A tyrosine on one of the target's helices, just past a loop that ends in a valine, marks the site where this antibody Fv sits. The target is a Toprim domain-containing protein from unclassified Theionarchaea, possibly just one domain of it. Every structure and every change in binding here is computed, not measured.

Target sequence: MKENVLTLIESLKKEESAIILVEGQRDVVALRKLGINHDIKKISGKRVFDDLSFLKGKNVIILTDFDRNGRALFKRIRNELEVMGFSPNVYYWQQLKNATKGQIKGIEELSQFSE

Starting Fv: VH: EVKLVESGGGLVKLGGSLKLSCAASGFTFSEYGMSWVRQTPEKRLELVAAIRRSGSTTYYPDTVKGLFTISRDNAKNTLYLQMSRLKSEDTALYYCTRLPPGGRVGKPSPYWGQGTSVTVSS VL: DIVLTQSTSSLSASLGDRVTITCRASQDLFKKLSWYQQRPDGTVKLLIYYASRLQSGVPSRFSGSGSGTDYSLTITNLEQEDIATYFCQQYYNPFHPTFGGGTKLEIK

Modelled complex:
Amino acid sequence: MKENVLTLIESLKKEESAIILVEGQRDVVALRKLGINHDIKKISGKRVFDDLSFLKGKNVIILTDFDRNGRALFKRIRNELEVMGFSPNVYYWQQLKNATKGQIKGIEELSQFSE
Amino acid sequence: EVKLVESGGGLVKLGGSLKLSCAASGFTFSEYGMSWVRQTPEKRLELVAAIRRSGSTTYYPDTVKGLFTISRDNAKNTLYLQMSRLKSEDTALYYCTRLPPGGRVGKPSPYWGQGTSVTVSS
Amino acid sequence: DIVLTQSTSSLSASLGDRVTITCRASQDLFKKLSWYQQRPDGTVKLLIYYASRLQSGVPSRFSGSGSGTDYSLTITNLEQEDIATYFCQQYYNPFHPTFGGGTKLEIK
């Protein structure tokens, strides 16, 4: 588990033009502890509606929690972005969810691998 | 108009070397990742190498790792594939492609060259 | 590796026909699936991306559908220029996009 997570984090660090969408501030802190330096935006409320111009031309990566609520939010945000003509990057969320299956509920908990 | 023109293919003996080039025009070359895709005589398509706009390599399949080197010269708008220790399995039509901005999200590249043929003979 | 299977390697149809070409993936692609046309001269064109989005300049008689592991390309009102080999490609894995084996379309 730990090696797979760290390999994915190293790949994420090397992404170009990435912007990461997360649920809250604790997720931002956890990703920064892991050495992720990309732009990170918190998902505000239930939708991403106000102004999506900051996403144009970016590798948009959605990182919500892996529990039932986080999976529902992931699907909702992905669908909303698709309707607006974006094609969000789902690779990291899916791979991190698989690598941590049943043992980690959220992005915040990934910081335990920064040791 | 986006154009990709491959060159440098030809007949080469087993164990030989060959360097392919892809001249790019009609876009800001330095803003895009690039790749080489080959089509075997059996008509199968496979990714051979990919490179980020910065020049760092993103991928080689195990079959060519350590034998092929992708590189780019952003000042000359040119992509390269250096091939070494060529095997009969490397006989293929080699296409240059432009990757989407940001390296792979959004949509796949609509821009492929015409290809350059490499034949490895004994 | 993500394996794409095009179960039909070759098919024949008449001008004006409707044909459907399928592509099955070894895992969920989240619609990160494209279709390419390779003409007999080797020219490759992107037709469909994101499972169903039509690339600019592609005739509307081409359409794509599917999700999860099952995808298809449909061509209606076949024309002579549609003689080609059609490949699916997944780009869900940004580091190792893979291709289907191709489906060769011939006009009888």

Numbering runs sequentially along each chain. Binder residues are marked VH or VL, and all others belong to the target. At the start, VH meets the target's Lys14 to Ser17, while VL lies across Glu82 and the stretch from Ser87 to Gln95.

## Step 1

True or false: VL Tyr92Met is predicted to boost affinity for the target. False; predicted affinity goes down.

This CDR-L3 tyrosine rests against the target's Val90, Tyr91 and Gln94 and hydrogen-bonds to Gln95. With methionine, no reliable pose emerges. Losing the ring and hydroxyl may be costly in this setting, and the starting design remains the current lead.

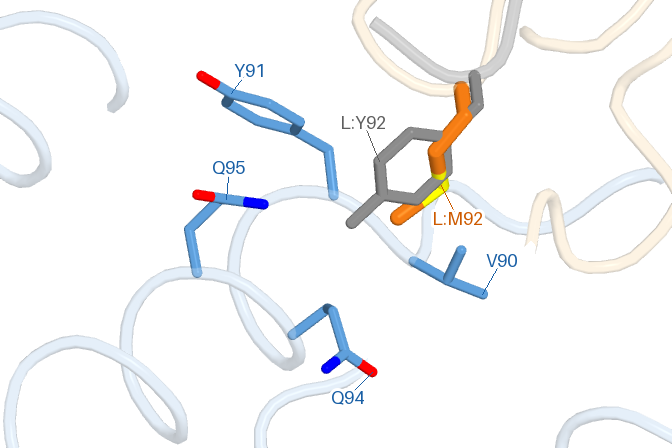
VL Tyr92Met beside Val90, Tyr91, Gln94 and Gln95, with the old side chain gray, the new one orange and target residues blue. In every panel, a dashed line is a polar contact in that particular model; the text goes by what most predictions agree on, which may be fewer bonds.

## Step 2

Is a variant with VH Thr57Ser, Gly102Asn and Arg104Tyr plus VL Tyr92Met expected to keep, gain or lose binding? It is likely to gain a great deal.

The pose shifts. VH Tyr104 gives up the arginine's salt bridge to Glu15 and lies against Lys56 and Phe86, while VH Arg52 takes over Glu15. VH Asn102 reaches Asn59, and VH Ser57 grazes Lys14. VL Met92 now covers Val90, Tyr91 and Gln94, with a main-chain hydrogen bond to Val90. Since methionine alone fares worse, the gain probably depends on the VH changes. All four carry forward.

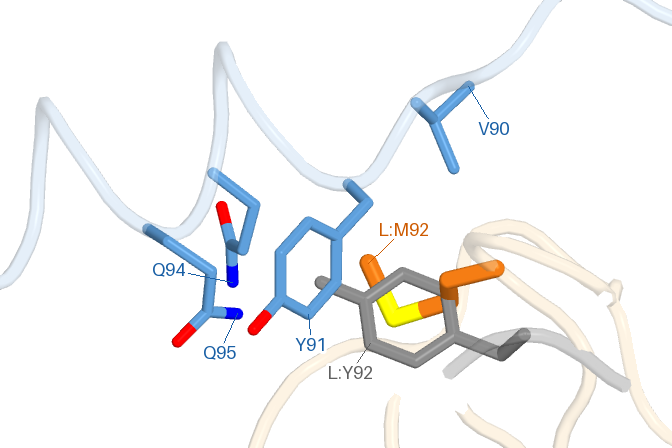
VL Tyr92Met with the target's Val90, Tyr91, Gln94 and Gln95.

## Step 3

How does VH Arg52Asp and Asn102Trp with VL Met92Lys and Asn93Trp stack up against the current lead on predicted binding? Far behind it.

The complex cannot be placed with confidence. Aspartate puts negative charge where VH Arg52 pairs with Glu15, lysine brings charge to the Val90 patch, and the tryptophans may crowd Asn59 and Tyr91. Any of these could be responsible, and none is kept.

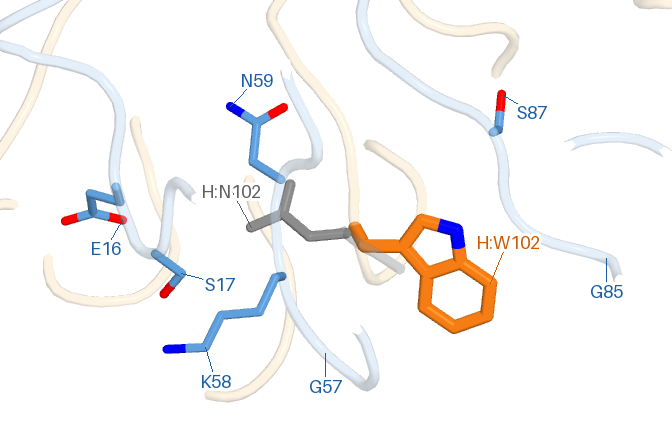
VH Asn102Trp, laid onto the earlier design's pose, near Gly57, Lys58 and Asn59.

## Step 4

Should VL Phe30Gln and Asn93Gln be expected to leave binding intact, or change it? Change it, much for the worse.

In the current lead, VL Phe30 of CDR-L1 nestles among Phe74, Arg78, Val90 and Gln94, and VL Asn93 touches Tyr91 and hydrogen-bonds to Glu15. The variant has no dependable pose and is dropped. Glutamine probably replaces the greasy ring poorly, though the other substitution may contribute.

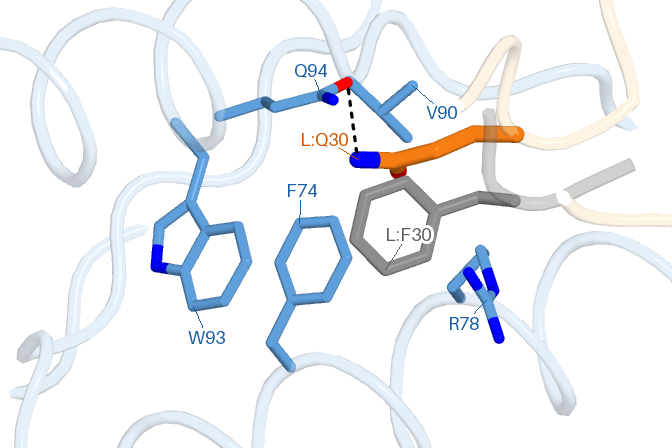
VL Phe30Gln among Phe74, Arg78, Val90 and Gln94.

## Step 5

What is the predicted binding outcome of VH Val105Lys and Pro108Glu? An improvement.

In CDR-H3, VH Val105 only brushes Gly85 and Ser87. The longer lysine leans on Gly85 and hydrogen-bonds to its backbone, a natural partner for an amine. VH position 108 makes no lasting contact either way, so lysine is the likelier contributor, although it is not tested alone. Both join the current lead.

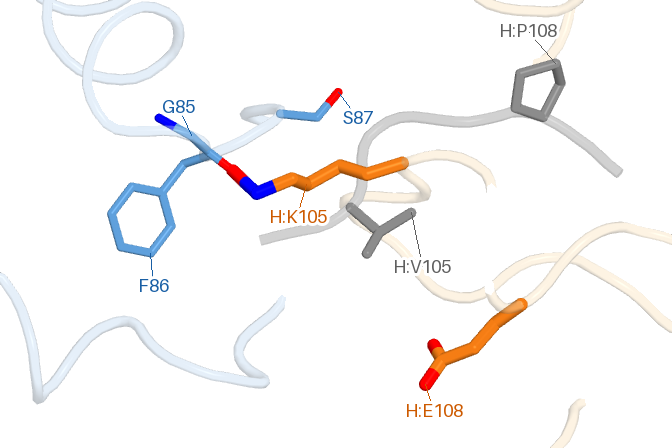
VH Val105Lys and Pro108Glu, with the target's Gly85, Phe86 and Ser87.

## Step 6

What is the net effect on modelled binding of VL Lys32His and Met92Glu? A large net loss.

VL Lys32 hydrogen-bonds to Ser87 and the Pro88 backbone, and both original residues touch Val90. No trustworthy pose is found for the variant. Histidine may fall short of the loop, and glutamate may sit badly on a largely nonpolar patch. The current lead stands.

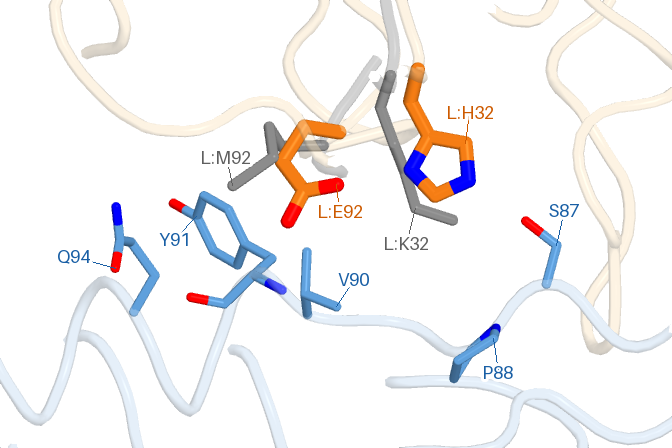
VL Met92Glu and Lys32His, laid onto the earlier design's pose, near Ser87, Pro88, Val90 and Tyr91.

## Step 7

True or false: VH Lys105Trp with VL Asn93Met would raise predicted affinity. False; it falls sharply.

The substitutions remove the amine that bonds to Gly85 and the amide that bonds to the target's Glu15 and Tyr92. Hydrophobic replacements may not suit these polar partners, but the pose is too uncertain to tell. Neither is retained.

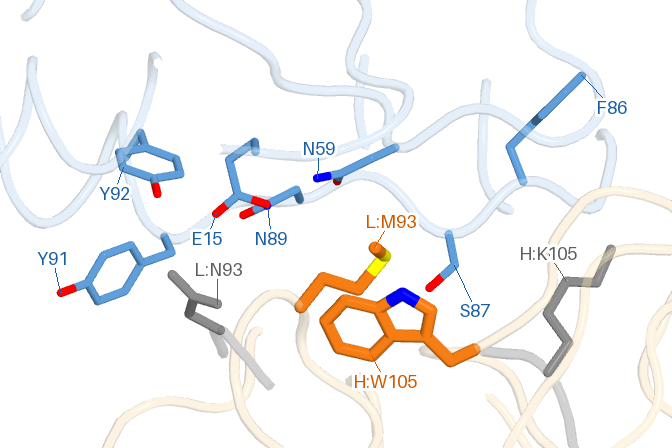
VL Asn93Met and VH Lys105Trp, with Glu15, Phe86, Ser87 and Tyr91.

## Step 8

Is the VH Lys105Arg variant expected to keep, gain or lose binding? It is likely to gain.

Arginine preserves the hydrogen bond to the Gly85 backbone, adds one to the Phe86 backbone and forms a salt bridge with Glu82. It also lies along Gly85 to Ser87, and VH Asn102 picks up a hydrogen bond to Asn89. The broad guanidinium group seems to serve more acceptors than lysine's amine can. This single substitution gives the new current lead.

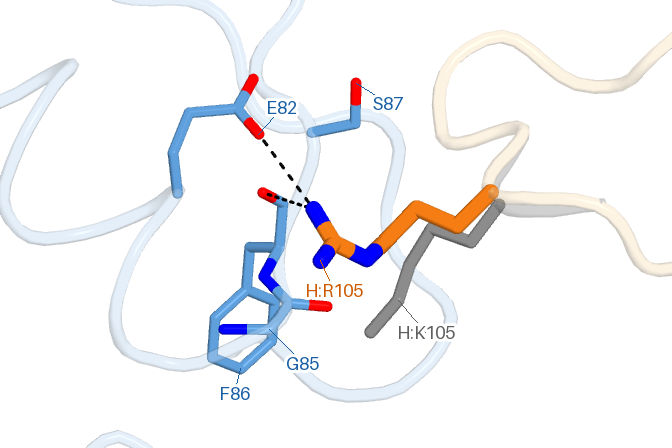
VH Lys105Arg beside Glu82, Gly85, Phe86 and Ser87.

## Step 9

How does VH Arg53Ser, Asn102Ser and Arg105Glu with VL Asn93Ala compare with the current lead on computed binding? It is far behind.

VH Glu105 hydrogen-bonds to Ser87 but loses the Glu82 salt bridge and the backbone bonds. VH Ser53 trades a salt bridge with Glu16 for hydrogen bonds, VH Ser102 lets go of Asn89, and VL Ala93 still touches Tyr91. Charge reversal near Glu82 is a plausible culprit, though not an isolated one. The set is discarded.

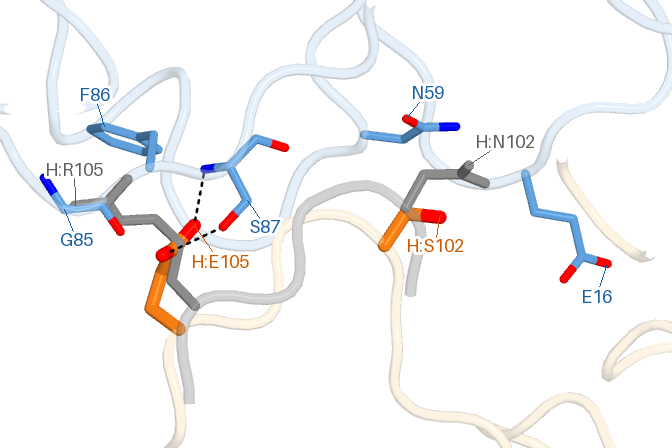
VH Arg105Glu and Asn102Ser near Asn59, Gly85, Phe86 and Ser87, with the old binder laid onto the new pose.

## Step 10

Should VH Arg52Gly with VL Arg53Tyr, Asn93Val and His96Val leave predicted binding intact, or change it? Change it, greatly for the worse.

Glycine removes the VH side chain that engages Lys14, Glu15 and Glu16. The valines replace polar VL residues that contact Tyr91, while VL Arg53 only skims Glu82 beforehand. Without a credible pose, the blame cannot be divided, and the current lead is unchanged.

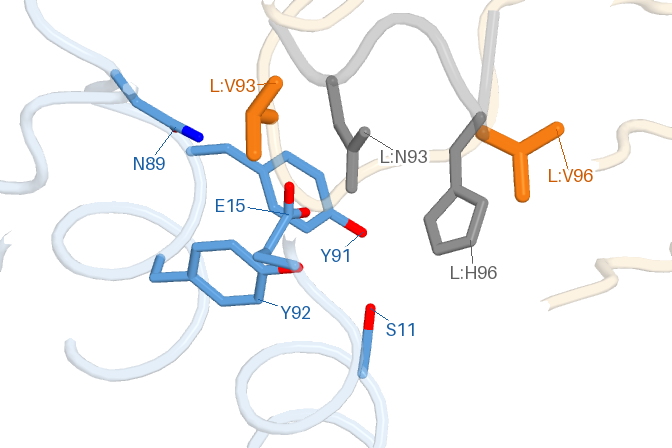
VL Asn93Val and His96Val, laid onto the earlier design's pose, near Glu15, Asn89 and Tyr91.

## Step 11

What is the expected binding outcome of VL Phe30Tyr and Phe95Trp? A large reduction.

VL Tyr30 keeps the phenylalanine's packing partners but loses its backbone hydrogen bond to Arg78. VL Trp95 hardly reaches Glu15, at a position with no stable contact before. Glu82 exchanges its salt bridge with VH Arg105 for bridges with VL Lys32 and Arg53. These shifts do not readily explain so large a drop. The pair is set aside.

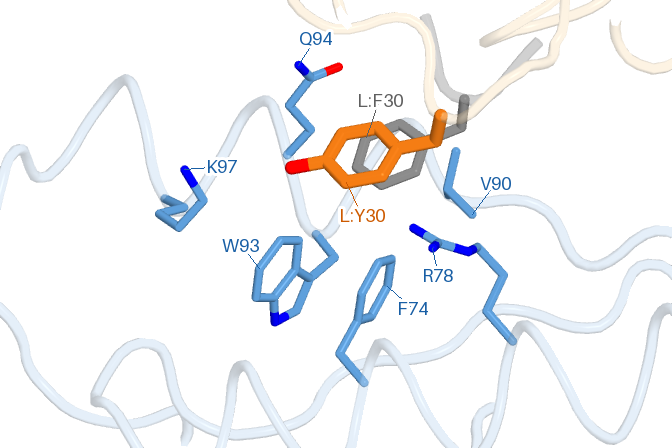
VL Phe30Tyr with Phe74, Arg78, Val90 and Gln94.

## Step 12

What net effect on binding is predicted for VH Lys107Ile with VL Phe95Trp? Essentially none.

The pose shifts, and VL Trp95 now settles against Ser11 and Lys14 and hydrogen-bonds to the target's Tyr92. VH position 107 stays out of steady contact. VL Lys31 gains a salt bridge with Glu82 as VH Arg105 loses its own, so gains and losses may cancel. The current lead stays.

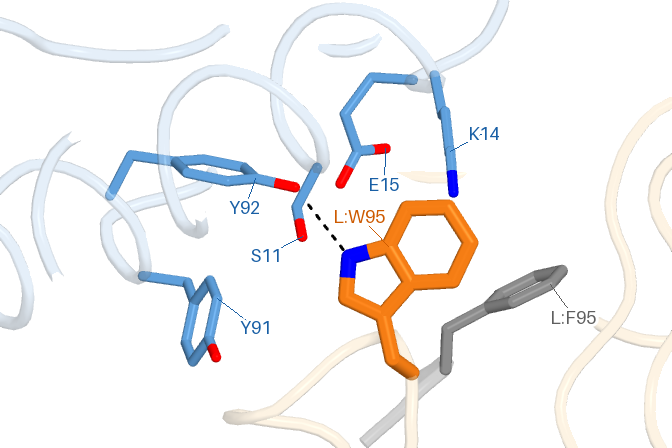
VL Phe95Trp beside the target's Ser11, Lys14 and Tyr92.

## Step 13

True or false: VH Arg52Ile, Arg53Ala and Asn102His with VL Lys32Tyr would boost modelled affinity. False; it stays about level.

The salt bridges to Glu15 and Glu16 disappear, but VH Ile52 and the VH Ala53 backbone still meet Glu16, and VH His102 contacts Lys58 and Asn59. VL Tyr32 swaps the lysine's loop hydrogen bonds for one to Glu82, spreading over Arg78 and Val90. That packing may offset the lost charge pairs. None of the four is adopted.

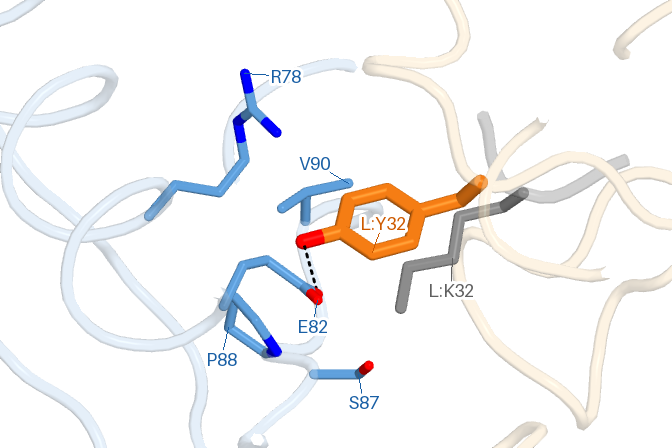
VL Lys32Tyr near Arg78, Glu82, Ser87, Pro88 and Val90.

## Step 14

Is VH Leu99Phe and Lys107Ile with VL Phe30Tyr and Phe95Trp expected to keep, gain or lose binding? It is likely to gain.

The pose shifts, with VL Trp95 again meeting the target's Ser11, Lys14 and Tyr92, and VL Lys31 pairing with Glu82. This time VL Tyr30 retains both its packing and the backbone bond to Arg78. Neither VH substitution makes steady target contact, yet the VL pair fares badly without them, which suggests an indirect effect, perhaps on CDR-H3 shape. All four are kept.

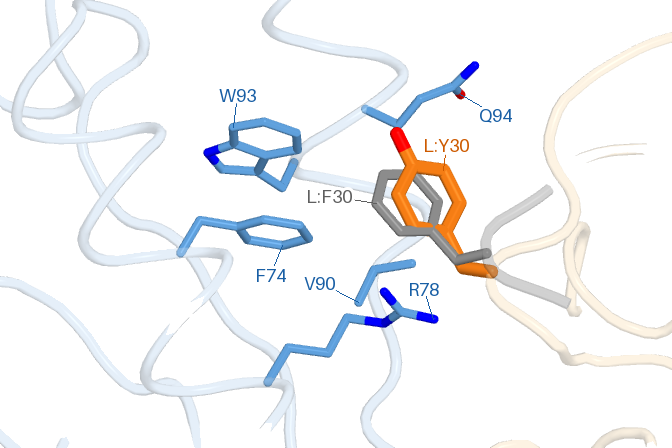
VL Phe30Tyr among Phe74, Arg78, Val90 and Gln94.

## What the predictions favor

The step 14 design is the best overall, with a confidently modelled interface and predicted binding far better than the start.

Final Fv: VH: EVKLVESGGGLVKLGGSLKLSCAASGFTFSEYGMSWVRQTPEKRLELVAAIRRSGSSTYYPDTVKGLFTISRDNAKNTLYLQMSRLKSEDTALYYCTRFPPNGYRGIESPYWGQGTSVTVSS VL: DIVLTQSTSSLSASLGDRVTITCRASQDLYKKLSWYQQRPDGTVKLLIYYASRLQSGVPSRFSGSGSGTDYSLTITNLEQEDIATYFCQQYMNPWHPTFGGGTKLEIK

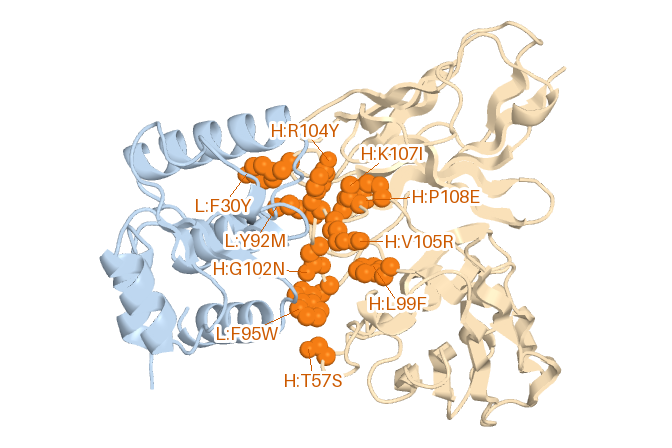
The final complex, with the target pale blue, the binder pale orange and side chains that differ from the start as orange spheres.

The predictions favor an aromatic ring at VL 30 against Phe74, Arg78 and Val90, and an uncharged residue at VL 92 over Val90 and Tyr91. Tryptophan at VL 95 can extend the contact to Ser11 and Lys14, given suitable VH partners, and tyrosine at VH 104 covers Phe86.

Glu82 and the loop after it suit positive charges and hydrogen-bond donors, finally supplied by VL Lys31, Lys32, Tyr50 and Arg53. Arginine is preferred to lysine at VH 105, although in the final pose it only rests on Gly57. VH Arg52, Arg53 and Ser54 hold Glu16, but the arginines appear replaceable when other contacts compensate.

The changes to avoid are acids at VH 52 or 105, a charge at VL 92, loss of the VL 30 ring and replacement of VL Asn93. Each appears only alongside other substitutions, so these warnings are inferences.